# Shaping a minibinder against octopus RecQ-mediated genome instability protein 2

The target was RecQ-mediated genome instability protein 2 from Octopus, possibly a single domain of it: MAKISALPSWKLFISQLKNCSTVAESSSGRSKVWLIECCGQRQQFTVVWIQGIATQCSNDDNTIYLDDGTGRATVRCGTLPSQCDKLTTGQYGMVIGELLETDESPTIRAIKMQDLGTVPRASDLWKLELIDMNLAYLMHEGQQQLL

The starting design was an 87-residue minibinder: NYFFGEKLSPKELKKLVKELHKALKKKGIKVSKKVIKKVFEAAMNGDAQKVAKLIEEQKKSLYQTYIFYKQLNKIYGFFLFFGFFNQ

Backbone model:
């Protein structure tokens, strides 16, 4: 599908969401544009990609929590299609969504959600991917300083 | 570049199998061309679970498995039911 978003989704550890600040809101109030500073560089995004263990909220069927071991995010599921299965407590899964706020509990409006429990070693592979991305970013910065 | 579920001609399939095999060998990862072909065939059919199963059956270390996915993503363009691609 040709995506409406001009900015890529950004893969992050949940703890990194607290390092994001807003650049601007659109005049329509649709999506915030966020900025994350990582290793002296600035990256803009509207949509994040997070993975972790889900916990259902007992008081709200449209809210889950996602924990990747670095932090916990609040995920609002109310805009998902009714046929889309929400993650349930104890499932390891993926959430792609709009970052709404980052204060005490980073909050994401889910666009897509998927159970990854059938993917062998999914959690460990995700951590490696994120670590590899962050190391490559640091190595690129160091190489430019030497030039 | 190719996308997950996109059909490959026999010639394209042979080329991509050789390319992935070479890339993995350069990283010290030994996976037969036969297995790699099955991975691409599953990818052509959009069968993400079969791709994951085939890769896990190779019994590689966590890091080697990650590299397998990373190299597959580079060659095939889009691969996702669990989030390794940024699209």
């Amino acid at each position: 599908m040709a995506k409406i978003s001009a900015l890529p989704s950004w893969k992050l550890f949940i703890s990194q969401l607290k390092n994001c600040s807003t650049v601007a809101e659109s005049s329509s109030g649709r999506s915030k544009v966020w900025l994350i500073e990582c290793c002296g560089q600035r990256q803009q995004f509207t949509v994040v990609w997070i993975q972790g263990i889900a916990t259902q909220c007992s008081n709200d069927d449209n809210t889950i929590y996602l924990d990747d071991g670095t932090g916990r995010a609040t995920v609002r599921c109310g805009t998902l299609p009714s046929q889309c299965d929400k993650l349930t407590t104890g499932q390891y899964g993926m959430v792609i969504g709009e970052l709404l706020e980052t204060d005490e509990s980073p909050t994401i409006r889910a666009i897509k959600m998927q159970d990854l429990g059938t993917v062998p070693r999914a959690s460990d592979l995700w951590k490696l991917e994120l670590i590899d991305m962050n190391l490559a970013y640091l190595m690129h910065e160091g190489q430019q300083q030497l030039l | 570049n190719y996308f997950f579920g996109e059909k490959l001609s026999p010639k394209e399939l042979k080329k991509l199998v050789k390319e992935l095999h070479k890339a993995l060998k350069k990283k010290g990862i030994k996976v037969s061309k036969k297995v790699i072909k099955k991975v691409f065939e599953a990818a052509m059919n959009g069968d993400a679970q079969k791709v994951a199963k085939l890769i896990e059956e190779q019994k590689k270390s966590l890091y080697q498995t990650y590299i397998f996915y990373k190299q597959l993503n580079k060659i095939y363009g889009f691969f996702l039911f669990f989030g390794f691609f940024n699209q």

The site centred on a target loop carrying Thr118, Val119, Pro120 and Arg121, and the helix after it, where Leu125 and Leu128 lay among the acidic Asp124, Glu129 and Asp132. The binder met this surface with its third, fourth and fifth helices. All structures and binding effects described here were computed, not measured.

## 1. Leu62Phe

Binder Leu62, in helix 4, rested against target Arg121, Asp124, Leu125 and Leu128. With phenylalanine there, the mutant was predicted to bind far worse than the start. No reliable pose emerged, but a rigid ring may have been too bulky for this space.

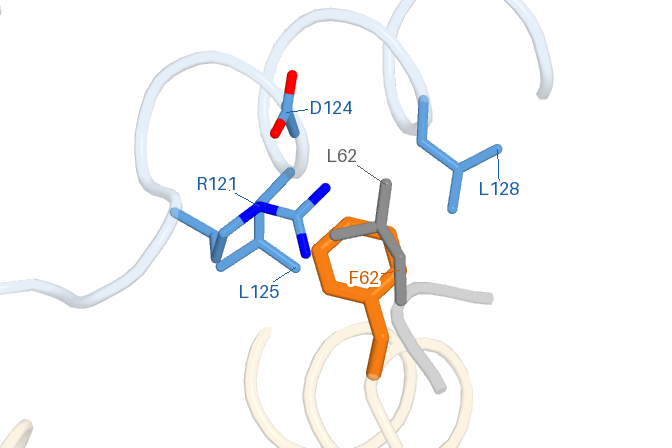
Leu62Phe, with the old side chain gray, the new one orange, and target Arg121, Asp124, Leu125 and Leu128 blue. Dashes in these pictures mark polar contacts in a single prediction; the description keeps to bonds found in a majority of the models.

## 2. Leu62Trp

Tryptophan next replaced the same leucine against the target helix. This mutant came out far behind in the prediction. It could not be placed with confidence either, which suggested that hydrophobicity could not make up for excess size.

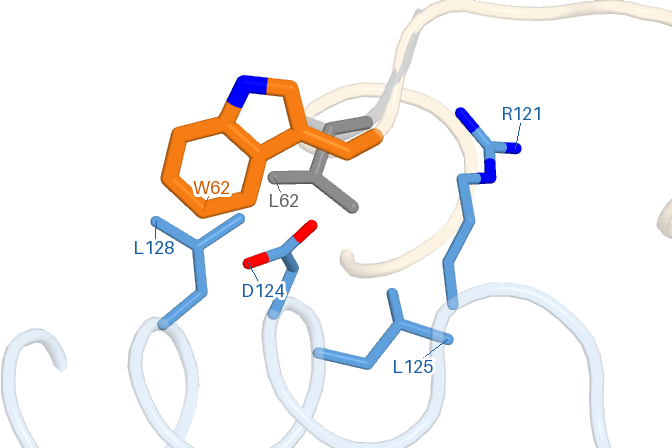
Leu62Trp laid onto the earlier pose, with target Arg121, Asp124, Leu125 and Leu128.

## 3. Phe84Leu

Binder Phe84, in helix 5, touched target Leu125. The leucine mutant came out ahead in the prediction and became the best design so far.

The pose shifted: Leu84 met target Val119, and its backbone hydrogen-bonded to target Gln114. Binder Tyr66 gained contact with target Leu125, and binder Phe81 with target Gln51 and Ala122. The smaller side chain probably let the binder settle more snugly.

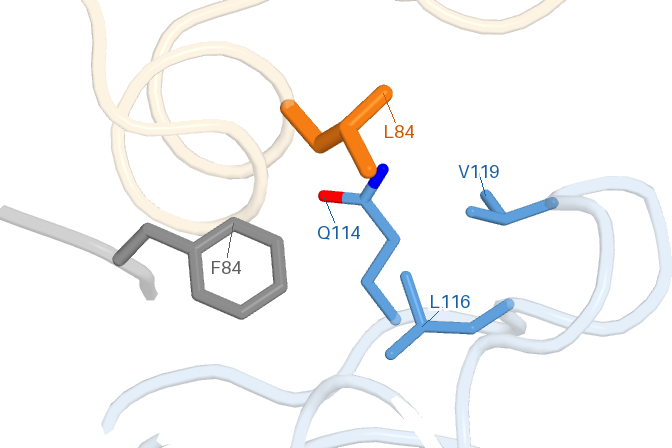
Phe84Leu, with the old binder laid onto the new pose, beside target Gln114, Leu116 and Val119.

## 4. Tyr63Arg

Binder Tyr63, in helix 4, had no lasting target contact. Arginine there was predicted to bind worse. It only grazed target Leu128 and Asp132, while binder Tyr66 lost target Leu125 and binder Leu84 lost its hydrogen bond. The change apparently disturbed the fit without earning a salt bridge.

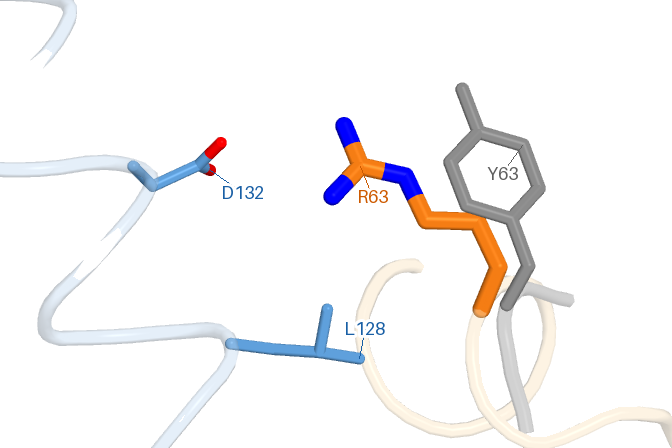
Tyr63Arg beside target Leu128 and Asp132.

## 5. Tyr66Lys

Binder Tyr66, in helix 4, lay across target Leu125, Leu128, Glu129 and Asp132, hydrogen-bonding to the last. The prediction put lysine far behind, with no dependable pose. Although its charge suited the nearby acids, lysine presumably could not replace the ring's broad packing surface.

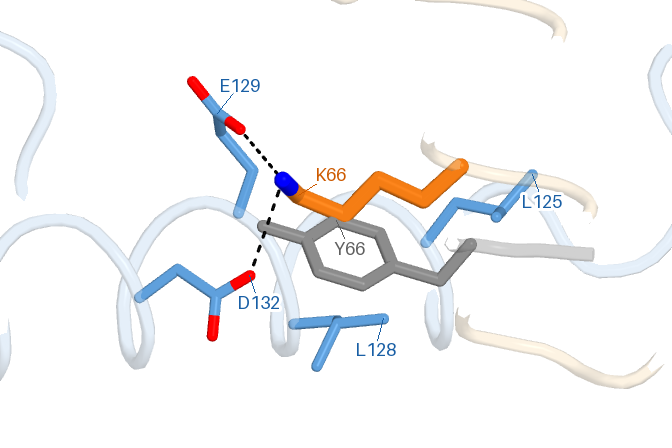
Tyr66Lys with target Leu125, Leu128, Glu129 and Asp132.

## 6. Glu56Met

Binder Glu56, in helix 3, leaned on target Pro120 and formed a salt bridge with target Arg121. The methionine mutant was predicted to bind far worse. Its placement was uncertain, and loss of the charge pair was the likely cause.

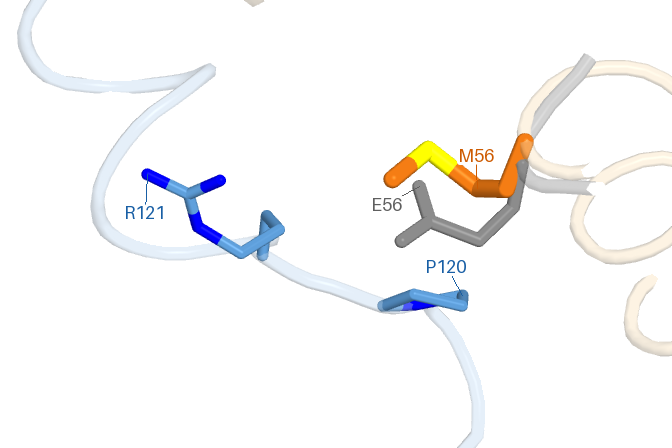
Glu56Met near target Pro120 and Arg121.

## 7. Glu56Arg

This change reversed the charge of the glutamate facing target Pro120 and Arg121. It came out far behind in the prediction. Again no trustworthy pose formed, plausibly because two arginines would repel each other.

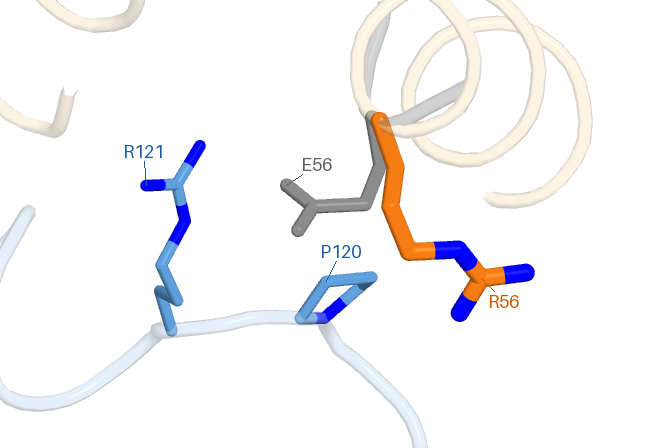
Glu56Arg laid onto the earlier pose, with target Pro120 and Arg121.

## 8. Glu56Asp

Aspartate shortened the acid beside target Pro120 and Arg121 by one carbon. The mutant was predicted to bind better, and the change was kept alongside Phe84Leu. Both contacts survived, and the backbone of binder Ser61 gained a hydrogen bond to target Arg121. Negative charge seemed to be the requirement, with the shorter acid perhaps allowing a closer approach.

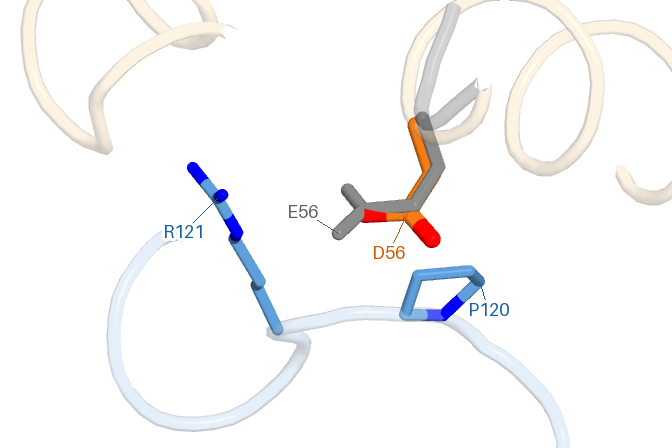
Glu56Asp beside target Pro120 and Arg121.

## 9. Leu84Val

Binder Leu84 touched target Val119 and bonded through its backbone to target Gln114. Valine came out about level in the prediction, so leucine stayed. Val84 contacted target Leu116 and Val119, and binder Leu80 also reached Val119, but the backbone hydrogen bonds from binder positions 84 and 61 disappeared. Either aliphatic residue appeared to fit.

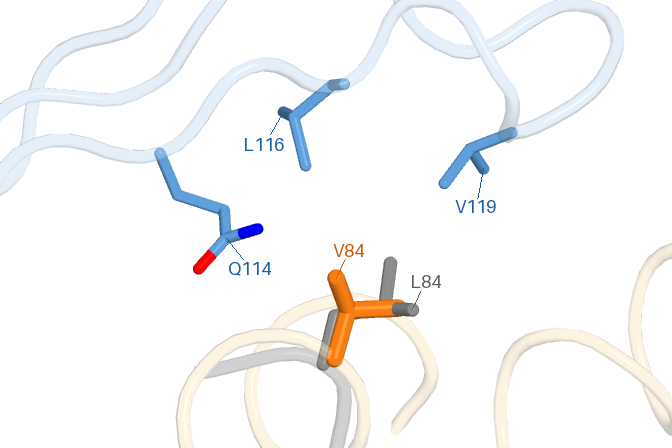
Leu84Val with target Gln114, Leu116 and Val119.

## 10. Phe81Met

Binder Phe81, in helix 5, by now occupied a pocket formed by target Trp49, Gln51, Leu116, Ala122, Leu125 and Trp126. With methionine, predicted binding was worse.

Met81 merely brushed target Gln114 and Leu116, and the binder moved. Binder Thr65 gained target Leu125 as Tyr66 lost it, and binder Gln49 and Ser61 each lost a hydrogen bond to the target loop. A flexible chain probably could not fill the pocket as the ring had.

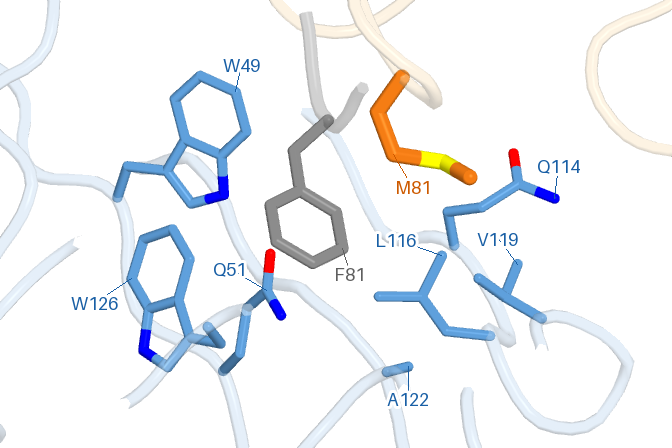
Phe81Met among target Trp49, Gln51, Gln114, Leu116, Val119, Ala122 and Trp126.

## 11. Leu62Asp

An acid replaced binder Leu62 amid target Arg121, Asp124, Leu125 and Leu128. The mutant fell far behind in the prediction. Asp62 formed a salt bridge with Arg121, but sat against the like-charged Asp124 and lost both target leucines. Repulsion and lost hydrophobic packing likely outweighed the new charge pair.

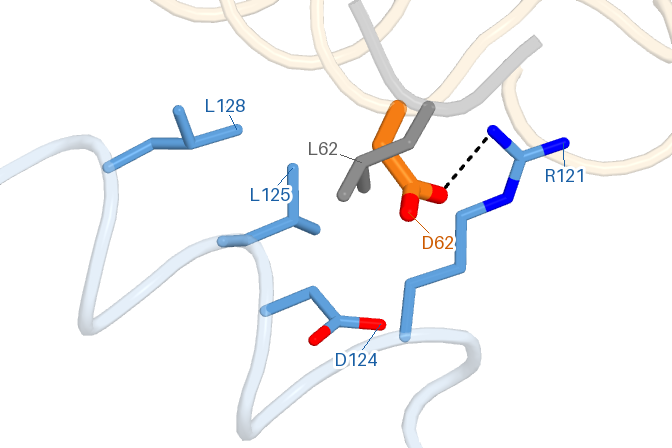
Leu62Asp with target Arg121, Asp124, Leu125 and Leu128.

## 12. Asn86Arg

Binder Asn86, in the C-terminal loop, made no persistent target contact. Arginine left predicted binding about the same and was not kept. It found no partner either. Binder Ser61 lost its hydrogen bond, which suggested that this bond mattered little.

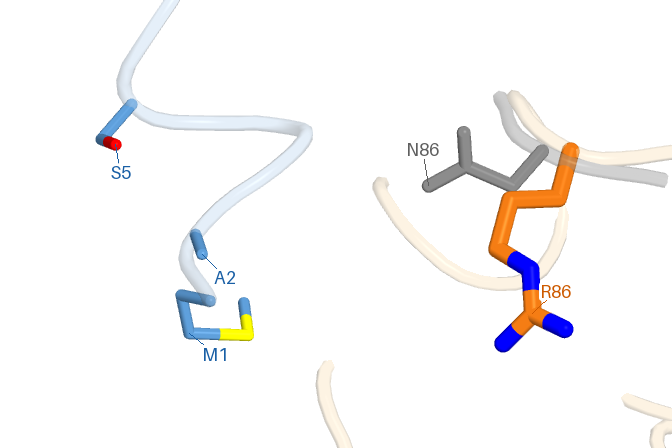
Asn86Arg with target Met1, Ala2 and Ser5.

## 13. Ser61Pro

Binder Ser61, in the loop before helix 4, bonded through its backbone to target Arg121. The prediction was roughly a tie, and serine stayed. Proline only skimmed Arg121, further evidence that the bond was dispensable.

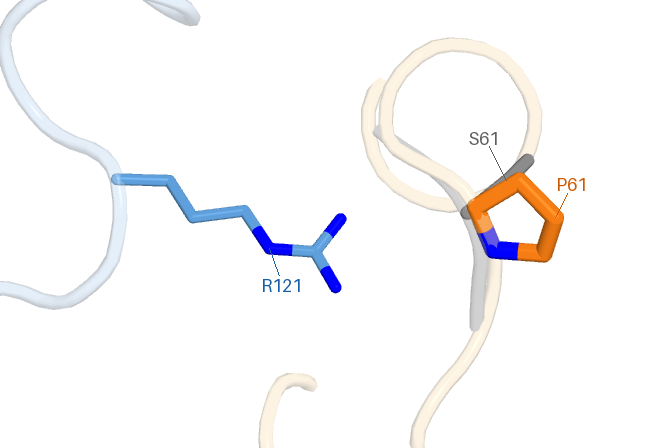
Ser61Pro beside target Arg121.

## 14. Phe82Glu

Binder Phe82, in helix 5, touched only the target's terminal Leu147. Glutamate came out ahead in the prediction and joined the best design so far. Glu82 lay against target Ile4 and Trp49 and formed a salt bridge with target Lys11. These gains apparently outweighed its closeness to the like-charged target Glu129.

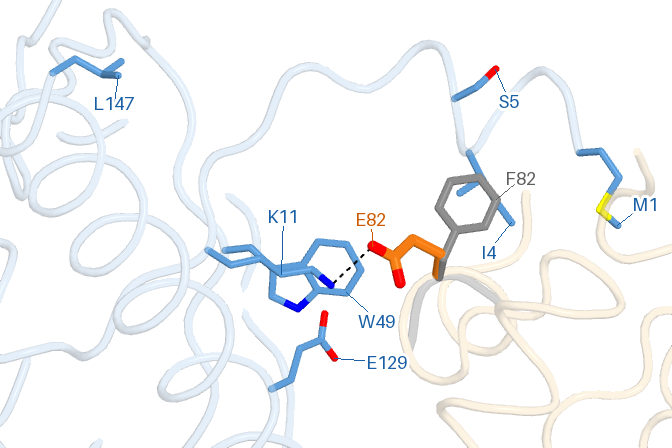
Phe82Glu with target residues including Ile4, Lys11, Trp49, Glu129 and Leu147.

## 15. Gly5Ser

Binder Gly5, in the N-terminal loop, had no stable hold on the target. Predicted binding was essentially unchanged with serine, and glycine remained. Serine made no lasting contact either, probably because this position lay outside the interface.

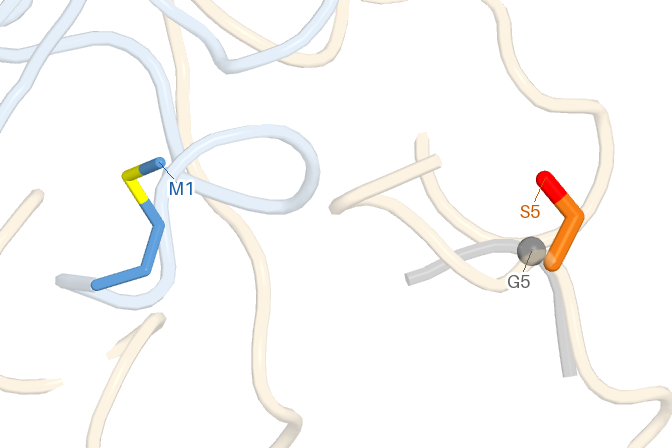
Gly5Ser with target Met1.

## 16. Phe81Asn

A small amide replaced binder Phe81 in the pocket lined by target Trp49, Trp126 and their neighbours. The mutant was predicted to bind far worse. Asn81 kept Trp49 and hydrogen-bonded to target Gln51, but lost target Leu116, Ala122, Leu125 and Trp126. The polar bond seemed a poor trade for buried hydrophobic surface.

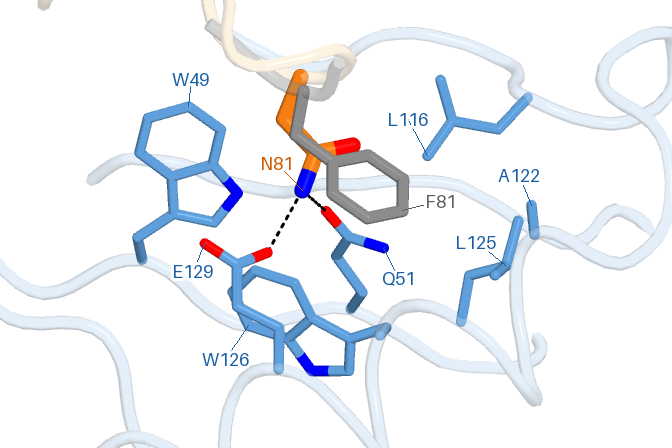
Phe81Asn among target Trp49, Gln51, Leu116, Ala122, Leu125, Trp126 and Glu129.

## 17. Phe81His

Histidine put a smaller, polar ring in place of binder Phe81 in the same pocket. It came out far behind in the prediction. His81 touched target Trp49 and Trp126 and hydrogen-bonded to target Glu129, but missed the aliphatic lining. Both polar replacements cost more than methionine had, suggesting that the pocket favored hydrophobicity as well as shape.

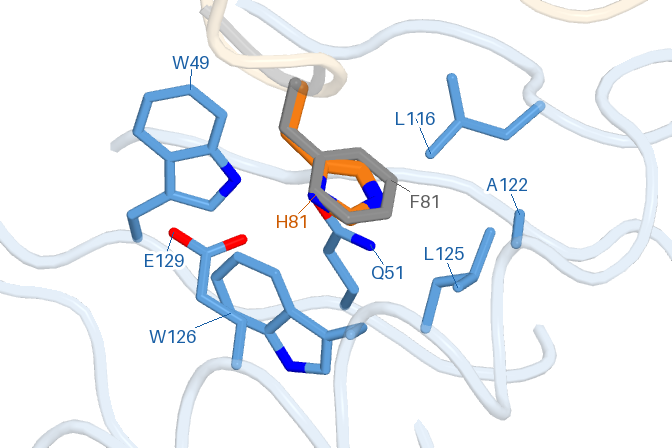
Phe81His among target Trp49, Gln51, Leu116, Ala122, Leu125, Trp126 and Glu129.

## 18. Ala52Asn

Binder Ala52, in helix 3, lightly touched target Val119 and Pro120. Asparagine was predicted to bind worse. Its own contacts remained faint, while others rearranged. Binder Thr65, Leu80 and Phe85 gained packing, but binder Gln49, Tyr66 and Leu84 lost the target's Thr118 backbone, Leu125 and Val119, respectively. The larger residue may have nudged the binder out of its preferred fit.

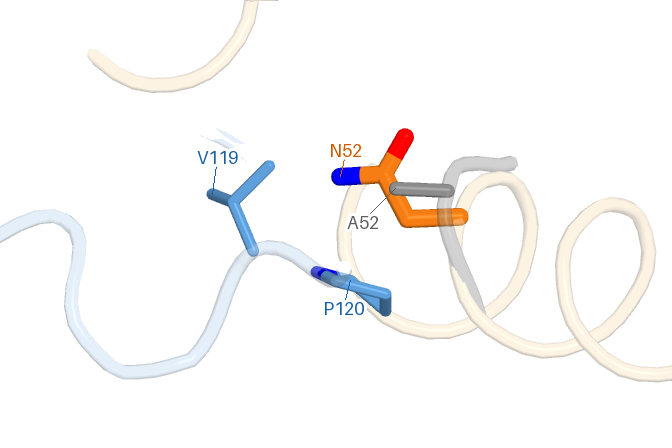
Ala52Asn beside target Val119 and Pro120.

## 19. Phe4Tyr

Binder Phe4, in the N-terminal loop, had no regular target partner. Tyrosine came out about even in the prediction and was not adopted. It also made no steady contact, so the added hydroxyl presumably had little to act on.

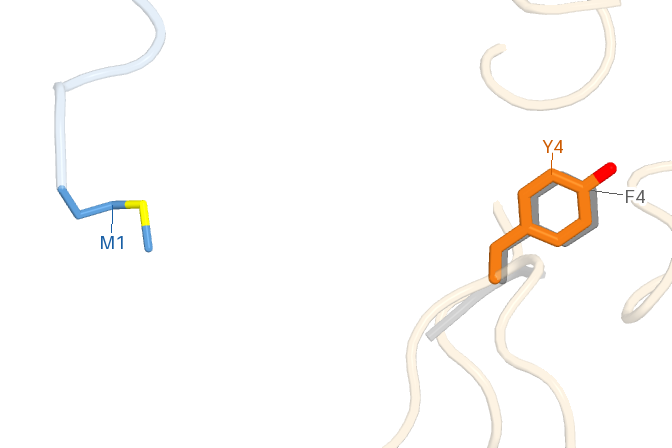
Phe4Tyr with target Met1.

## The final design

The best design overall carried Glu56Asp/Phe82Glu/Phe84Leu: NYFFGEKLSPKELKKLVKELHKALKKKGIKVSKKVIKKVFEAAMNGDAQKVAKLIDEQKKSLYQTYIFYKQLNKIYGFFLFEGLFNQ

It was predicted to bind far better than the start, and its interface was modelled with confidence.

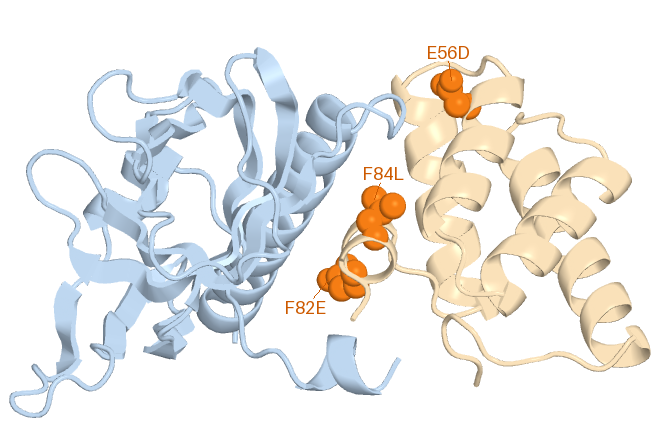
The final complex, with the target pale blue, the binder pale orange, and the Glu56Asp/Phe82Glu/Phe84Leu side chains as orange spheres.

## What this target wanted from a binder

The predictions favored a closely fitted hydrophobic core: binder Leu62 and Tyr66 over target Leu125 and Leu128, and binder Phe81 in the pocket with target Trp49 and Trp126. At binder position 84, leucine or valine suited target Val119. Binder Tyr69 on target Leu125, and binder Phe85 on target Met94, Ile96 and Lys112, extended the packing, though neither was varied.

Around that core, the predictions favored acids at binder position 82, near target Lys11, and position 56, near target Pro120 and Arg121. Aspartate did best at 56, although the final model retained only its Pro120 contact. Binder Gln49 hydrogen-bonded to target Thr118, and binder Lys70 paired with target Asp132, but both went untested.

The predictions disfavored aromatic or acidic residues at binder position 62, lysine at 66, loss of the acid at 56, and flexible or polar replacements at 81, along with asparagine at 52 and arginine at 63. The binder loop changes made little difference. In the core, a new hydrogen bond or salt bridge did not repay lost packing in any modelled mutant.